Designing a minibinder against a bacterial STAS domain-containing protein

How do you cover a greasy patch of protein while satisfying the polar groups around it? That is the problem posed by our target, a bacterial STAS domain-containing protein, whose largely helical site mixes methionine, leucine and valine with serine, threonine and glutamate. Burying the nonpolar side chains is generally favorable, but a polar group that gives up its water needs a new partner.

Here is the target: MPEFSVTTEIRDQPRVVIVRTVGYIDDHAGEKIKKVVQALMEKGEKNFLFSFGGSPVINSTGIACLLEVCEEIGFSLQGKVAFCCLSKAIAEVFRMMGITSVYQIYDQEESALPGFSR

And here is our starting binder, 67 residues long: MSEEERKRRKRRRLRLIVRLIRLLRSGEEDPEDVYREMVRKFEEESDDPEDLEILRFAYQFVKADNQ

Predicted complex (target, then binder):
Amino acid sequence: MPEFSVTTEIRDQPRVVIVRTVGYIDDHAGEKIKKVVQALMEKGEKNFLFSFGGSPVINSTGIACLLEVCEEIGFSLQGKVAFCCLSKAIAEVFRMMGITSVYQIYDQEESALPGFSR
Amino acid sequence: MSEEERKRRKRRRLRLIVRLIRLLRSGEEDPEDVYREMVRKFEEESDDPEDLEILRFAYQFVKADNQ
């Protein structure tokens, strides 16, 4: 089985955590993302860019986990969330579920970073 | 409707989608009953037809996403 992995990089000017995933985003993956994000939120990070270039697909429970943590970022910390590097499959699901009307989607990590300065 | 109210409605819509997914995946209730109840809630809170289209897509996506 392919192992799901998540890594992070903290960028400055503007301050943002880039969350990079590899593998299928199911409920297992979603819970790992939650744990990583929640730990960084506890340390004071407020801005998160989810970079899904290594993740070709997401399922419904993965989406539920992801949306739950995104709500936590925005509500609890007044933080910002964006996504980038979405596969066609993920982008289509996000569009059809109305996720793209709430969160900004970018093609690449570097094009997303200026959006966090506002 | 103000931009702030529109954003608030869209976030609430996402919360209901998460609840739909969680209820359907729990297997504790009849999927059709869960869906009908969610449609009723959307119709009570929204007159935007896009909301129901999104709910229908989410329901079908969860059903197709068998595990």
């Amino acid at each position: 089985m392919p192992e799901f992995s998540v890594t992070t990089e903290i960028r400055d000017q503007p301050r943002v955590v880039i969350v990079r995933t590899v593998g299928y985003i199911d409920d297992h993956a979603g819970e790992k993302i939650k744990k990583v994000v929640q730990a960084l939120m506890e340390k004071g990070e407020k801005n998160f860019l989810f970079s899904f270039g290594g993740s070709p697909v997401i399922n419904s429970t993965g989406i539920a986990c992801l949306l739950e943590v995104c709500e936590e970022i925005g509500f609890s910390l007044q933080g910002k969330v964006a996504f980038c590097c979405l596969s066609k499959a993920i982008a289509e699901v996000f569009r059809m579920m109305g996720i793209t009307s709430v969160y900004q989607i970018y093609d690449q990590e570097e094009s997303a970073l200026p959006g966090f300065s506002r | 409707m103000s931009e702030e109210e529109r954003k608030r409605r869209k976030r609430r819509r996402l919360r209901l989608i998460v609840r739909l997914i969680r209820l359907l995946r729990s297997g504790e209730e009849d999927p059709e009953d869960v869906y009908r109840e969610m449609v009723r809630k959307f119709e009570e809170e929204s007159d935007d037809p896009e909301d129901l289209e999104i709910l229908r897509f989410a329901y079908q996506f969860v059903k197709a996403d068998n595990q």

Every structure and binding outcome here is a prediction, with no measured affinity behind it. The binder meets the target with helices 1 and 3. Mutations are always in the binder, and each mutant is built on and compared with the best design so far, which we call the template.

1. We begin with I21T in helix 1, where the isoleucine rests against the target's S60 and A64. In this mutant, predicted binding is greatly diminished, and we keep the template. Threonine retains those neighbors and also reaches the target's T61, so lost contacts do not explain the result. Perhaps a smaller, more polar side chain covers this spot less well.

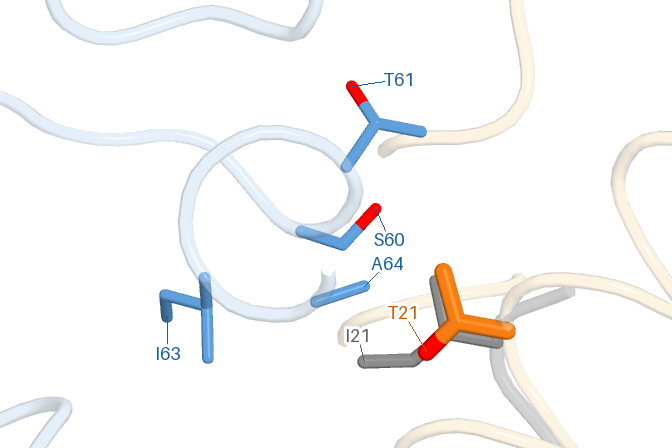
I21T beside target S60, T61, I63 and A64, with the old side chain gray, the new one orange and the target's residues blue. Throughout, dashed lines are the polar contacts of just the one model drawn; only those that persist from model to model count as bonds in the text.

2. Next come R13Q, I21H and F57V. R13 hydrogen-bonds to the target's S101, I21 meets its S60 and A64, and F57, in helix 3, covers its V93, M96 and M97. The computed binding call is a large loss. The mutant cannot be placed reliably on the target, so we have no new contacts to read and cannot single out a mutation.

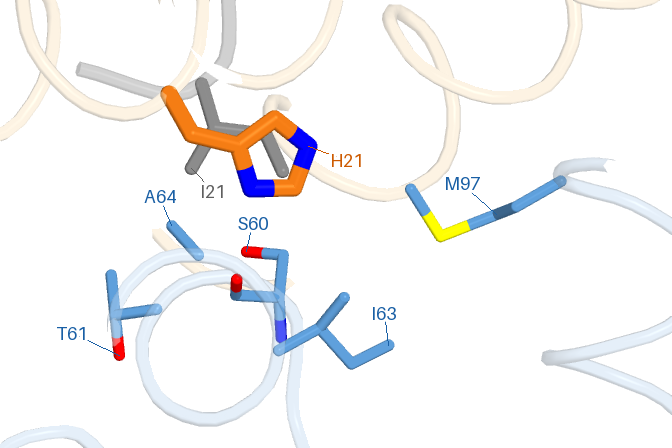
I21H with target S60, T61, I63, A64 and M97.

3. Now take V18L, I54V and F61L. In helix 1, V18 touches the target's A64, L67 and E68. In helix 3, I54 touches its M97, while F61 nestles among its N59, S60, I63, V93 and M97. This entry is a large predicted regression from the template. V54 still reaches target M97, but L18 loses L67, and L61 keeps only S60. Leucine may not fill the space that the ring occupied, though the mutations are not separated.

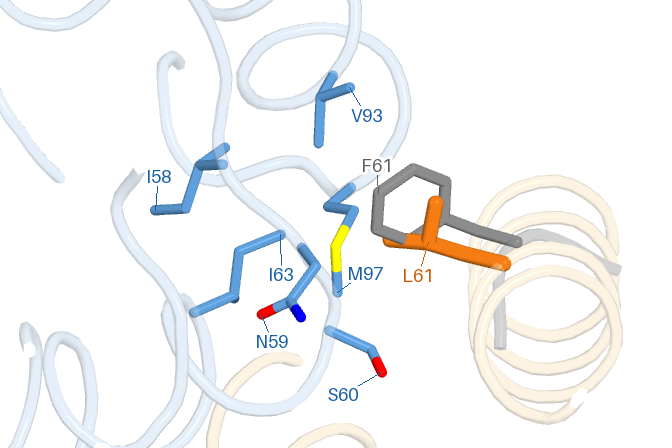
F61L among target N59, S60, I63, V93 and M97.

4. D65L replaces an aspartate in helix 3 that lies against the target's N59 and S60, hydrogen-bonding to the serine's backbone and side chain. This variant's modelled engagement with the target fades sharply. Leucine touches only N59, and its inability to form those hydrogen bonds is a likely cause.

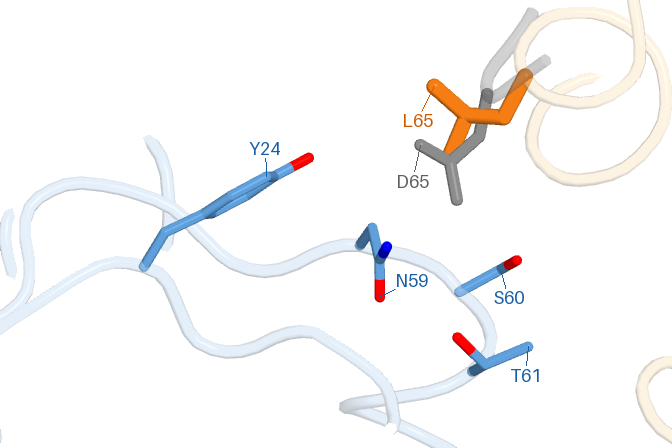
D65L near target N59, S60 and T61.

5. Consider R22Q, F57R and D65A together. R22, in helix 1, touches the target's A64 and forms a salt bridge with its E68, close to its positively charged K34. F57 covers target V93, M96 and M97, and D65 bonds to target S60. In the prediction, the change seems to hurt badly. Q22 hydrogen-bonds to E68, R57 keeps only M96, and A65 scarcely reaches S60. Polar pairing and nonpolar burial probably both suffer.

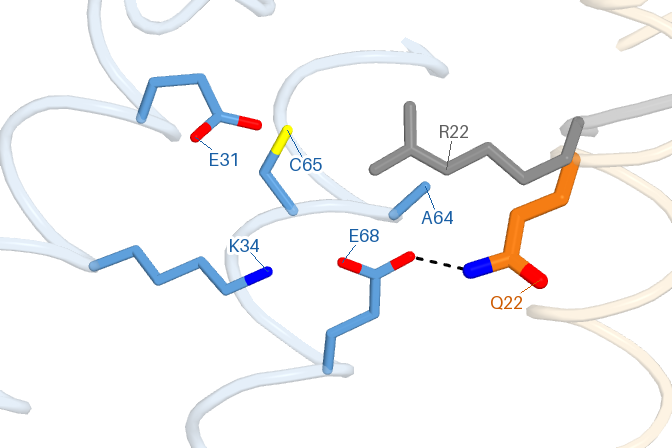
R22Q with target K34, A64 and E68.

6. I54Y puts an aromatic ring where isoleucine leans on the target's M97. With this mutation, predicted affinity holds roughly steady, and the template stays. Tyrosine spreads over target M96, M97 and G98, while the binder's R13 loses its hydrogen bond to target S101. The gain and the loss may cancel.

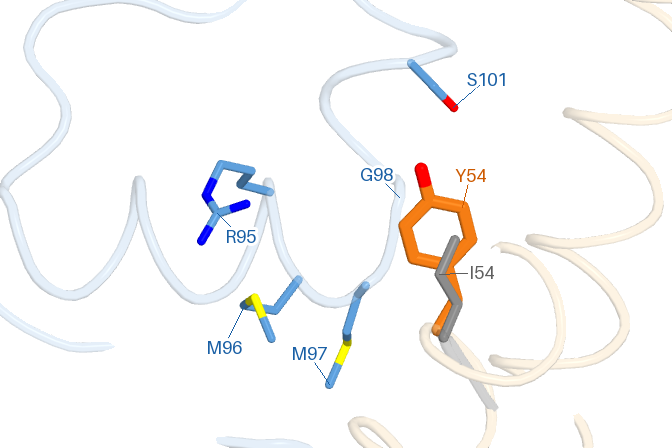
I54Y alongside target M96, M97, G98 and S101.

7. Here we have K10F, F57M and A58L. K10, in helix 1, touches the target's S101. F57 sits on its V93, M96 and M97, and the neighboring A58 just grazes that M97. The mutant's predicted binding is greatly diminished. No dependable bound arrangement emerges, so contacts cannot tell us why.

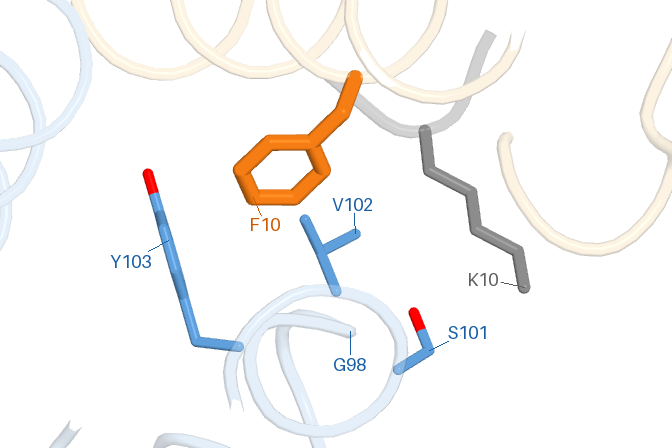
K10F near target G98, S101, V102 and Y103.

8. R25I removes a charge from helix 1, where arginine lies against the target's T61. The computed call is essentially no change, and we keep the template. Isoleucine touches T61 as well, which suggests that this contact does not require a charge.

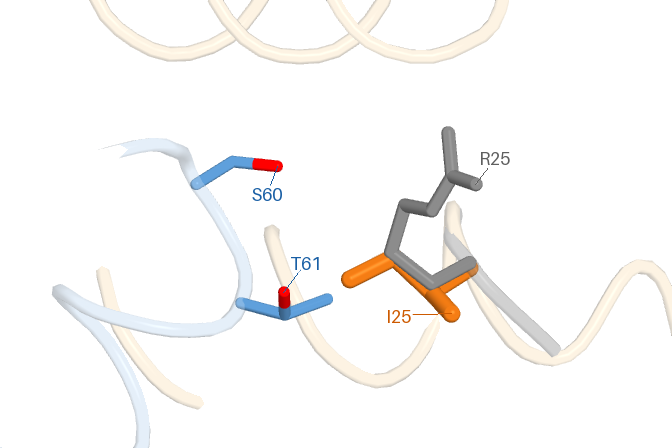
R25I beside target S60 and T61.

9. Now D65A comes alone, trimming the aspartate that touches the target's N59 and hydrogen-bonds to its S60. The entry is a predicted regression from the template. Alanine makes no lasting target contact, supporting the idea that the hydrogen bonds matter. Leucine fares worse still, perhaps because it also puts nonpolar bulk beside polar groups.

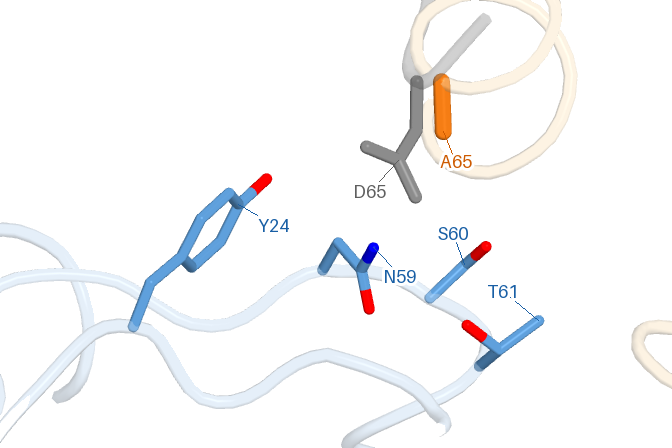
D65A with target N59, S60 and T61.

10. E44A, L52I and I54V arrive together. E44 in helix 2 and L52 in helix 3 have no persistent contact with the target, while I54 meets its M97. This variant's engagement is expected to fade. A44 and I52 stay off the interface, V54 keeps M97, and the binder's I21 adds target T61. The contacts offer no clear explanation.

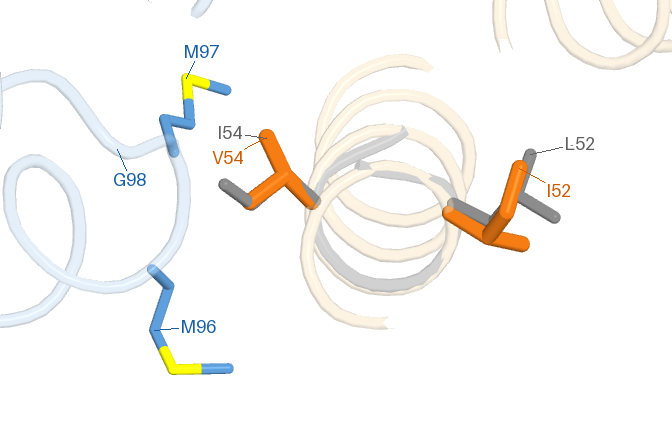
I54V and L52I, shown with target M96, M97 and G98.

11. A58T enlarges the helix 3 alanine that only brushes the target's M97. The change seems to help predicted binding, and this mutant becomes the template. Threonine now sits against M97, plausibly filling a small gap. Helix 1 changes partners too: K7 and K10 reach the target's F75, and K7 hydrogen-bonds to its Q78, while K10 leaves target S101 and L14 leaves target I99. The mutation's benefit may therefore be partly indirect.

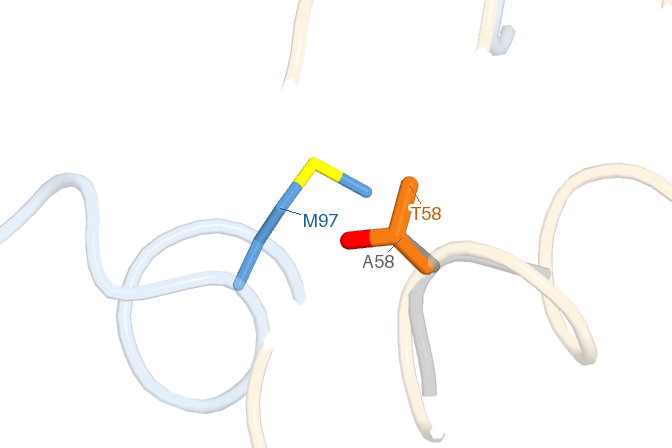
A58T next to target M97.

12. With T58 in place, we try R25Y, replacing the arginine beside the target's T61. Through this mutation, modelled affinity holds about steady, and the template is unchanged. Tyrosine keeps T61 and adds a hydrogen bond to target S60. That bond may do little more than repay the cost of displacing water.

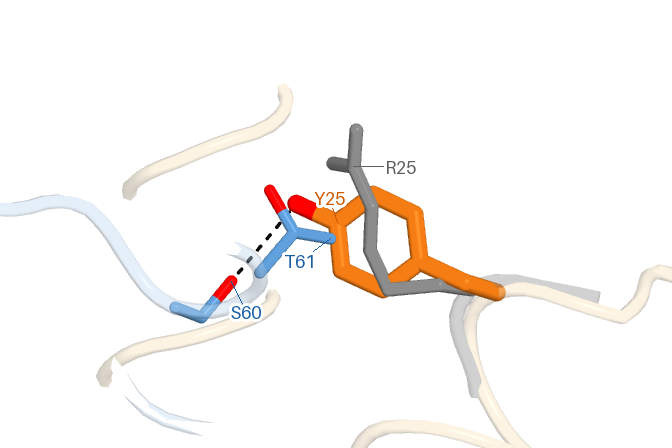
R25Y beside target S60 and T61.

13. K10R, R13N and R22E all fall in helix 1. In the template, K10 touches the target's F75 and V102, R13 bonds to its S101, and R22 meets its A64 and pairs with its E68. Predicted binding is diminished. R10 bonds to the backbone of S101, N13 loses steady contact, and the binder's K7 lets go of target F75 and Q78. E22 now puts a negative charge near target E68, and that repulsion is one plausible contributor.

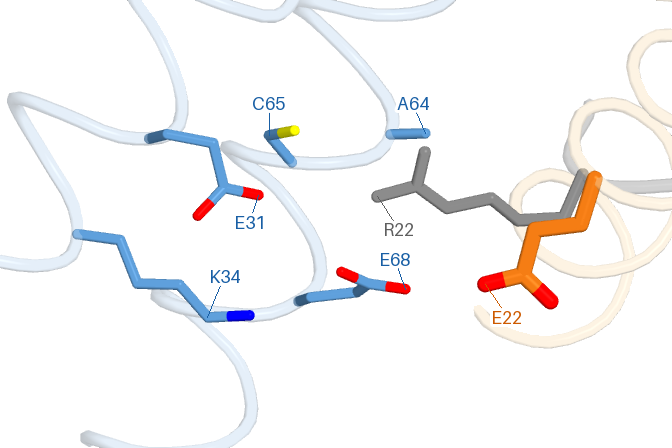
R22E with target K34, A64 and E68.

14. R11Y changes a helix 1 arginine that lies along the target's E71 and F75, forming a salt bridge to that glutamate and a hydrogen bond to target S76. The computed binding call is a loss. Tyrosine touches target E71, G74, F75, V102 and Y103, but the salt bridge and hydrogen bond are gone, and the binder's L14 loses target L67. Broader contact apparently cannot replace the arginine's polar pairing.

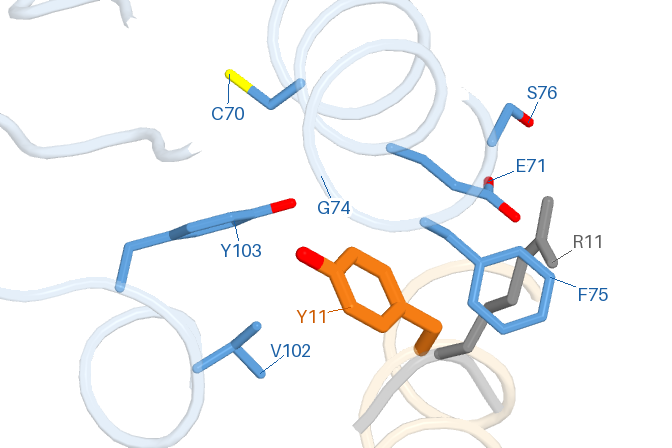
R11Y among target E71, G74, F75, S76, V102 and Y103.

15. Take R15K, R25K and F57E. R15, in helix 1, forms a salt bridge with the target's E71, R25 touches its T61, and F57 covers its V93, M96 and M97. This entry is a predicted regression. The lysines keep their neighbors, but K15 lacks the salt bridge, and E57 reaches only M96. The lost ion pair, the new charge on a greasy patch, or both could be responsible.

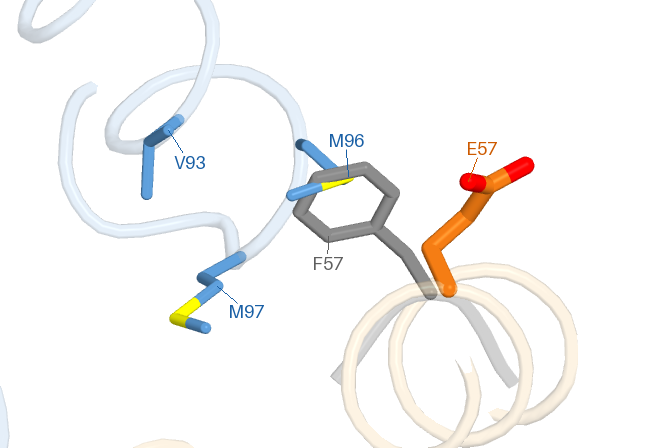
F57E with target V93, M96 and M97.

16. Now we combine R25Y, E43R and D65E. R25 touches the target's T61, E43 in helix 2 has no stable target contact, and D65 meets the target's N59 and bonds to its S60. The variant's engagement is predicted to intensify, and it becomes the template. Y25 keeps T61 and hydrogen-bonds to S60, E65 preserves the aspartate's interactions, and R43 stays off the interface. The binder's F61 loses target I63. Since R25Y alone changes little, the gain may involve glutamate's longer reach, the charge reversal at position 43, or the combination.

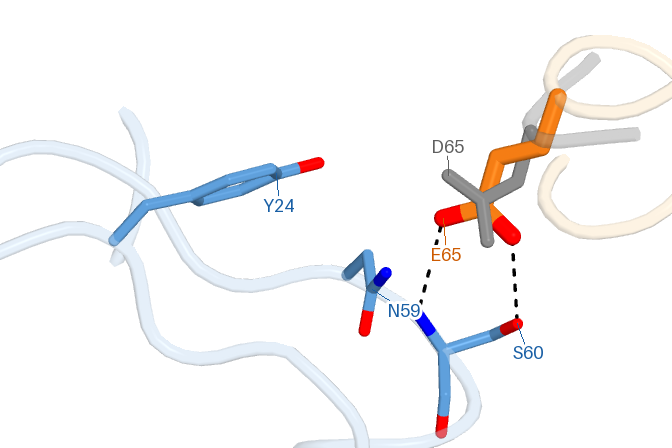
D65E near target Y24, N59 and S60.

17. On this template we make R11H, I21Q and F61K. R11 engages the target's E71, F75 and S76, I21 its S60 and A64, and F61 its S60, V93 and M97. The change seems to hurt predicted binding severely. H11 trades the salt bridge with E71 for a hydrogen bond, Q21 bonds to the backbone of S60, and K61 retains only V93. The new hydrogen bonds probably cannot offset the lost ion pair and nonpolar cover, though we cannot apportion the effect.

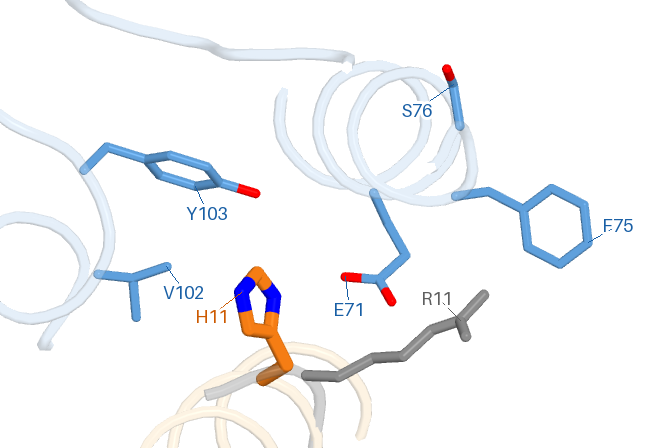
R11H among target E71, F75, S76, V102 and Y103.

The best design overall is therefore mutant 16, which carries A58T together with R25Y, E43R and D65E. It is predicted to bind better than the starting design, and its interface is modelled with confidence.

Here is its sequence: MSEEERKRRKRRRLRLIVRLIRLLYSGEEDPEDVYREMVRKFREESDDPEDLEILRFTYQFVKAENQ

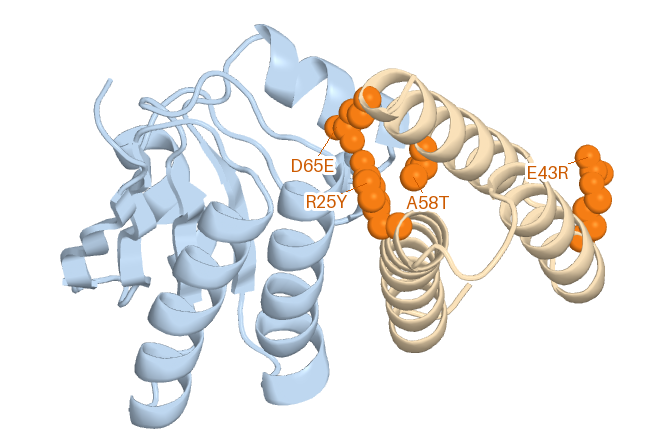
The whole final complex, with the target pale blue, the binder pale orange and the side chains that differ from the start as orange spheres.

So what does this target want? The predictions favor nonpolar cover for its V93, M96 and M97, supplied by the binder's F57 and F61, with I54 alongside and threonine preferred to alanine at position 58. In helix 1, L14, I17 and V18 extend that cover over the target's L67, and I21 over its A64. The case for I21 and T58 rests on single mutations, whereas the phenylalanines change only in combination with other residues.

Around that core, the predictions favor matched polar partners: an acidic side chain at binder position 65 to hydrogen-bond with target S60, and arginine at position 11 to pair with target E71. With less direct evidence, they also favor arginines at binder positions 15 and 22, facing target E71 and E68. Binder position 25 is permissive, accepting arginine, isoleucine or tyrosine, and position 54 tolerates tyrosine. The predictions argue against a polar residue at 21, a nonpolar one at 65 and an aromatic one at 11, and, more tentatively, against giving up the rings at 57 and 61 or placing an acid opposite the target's E68.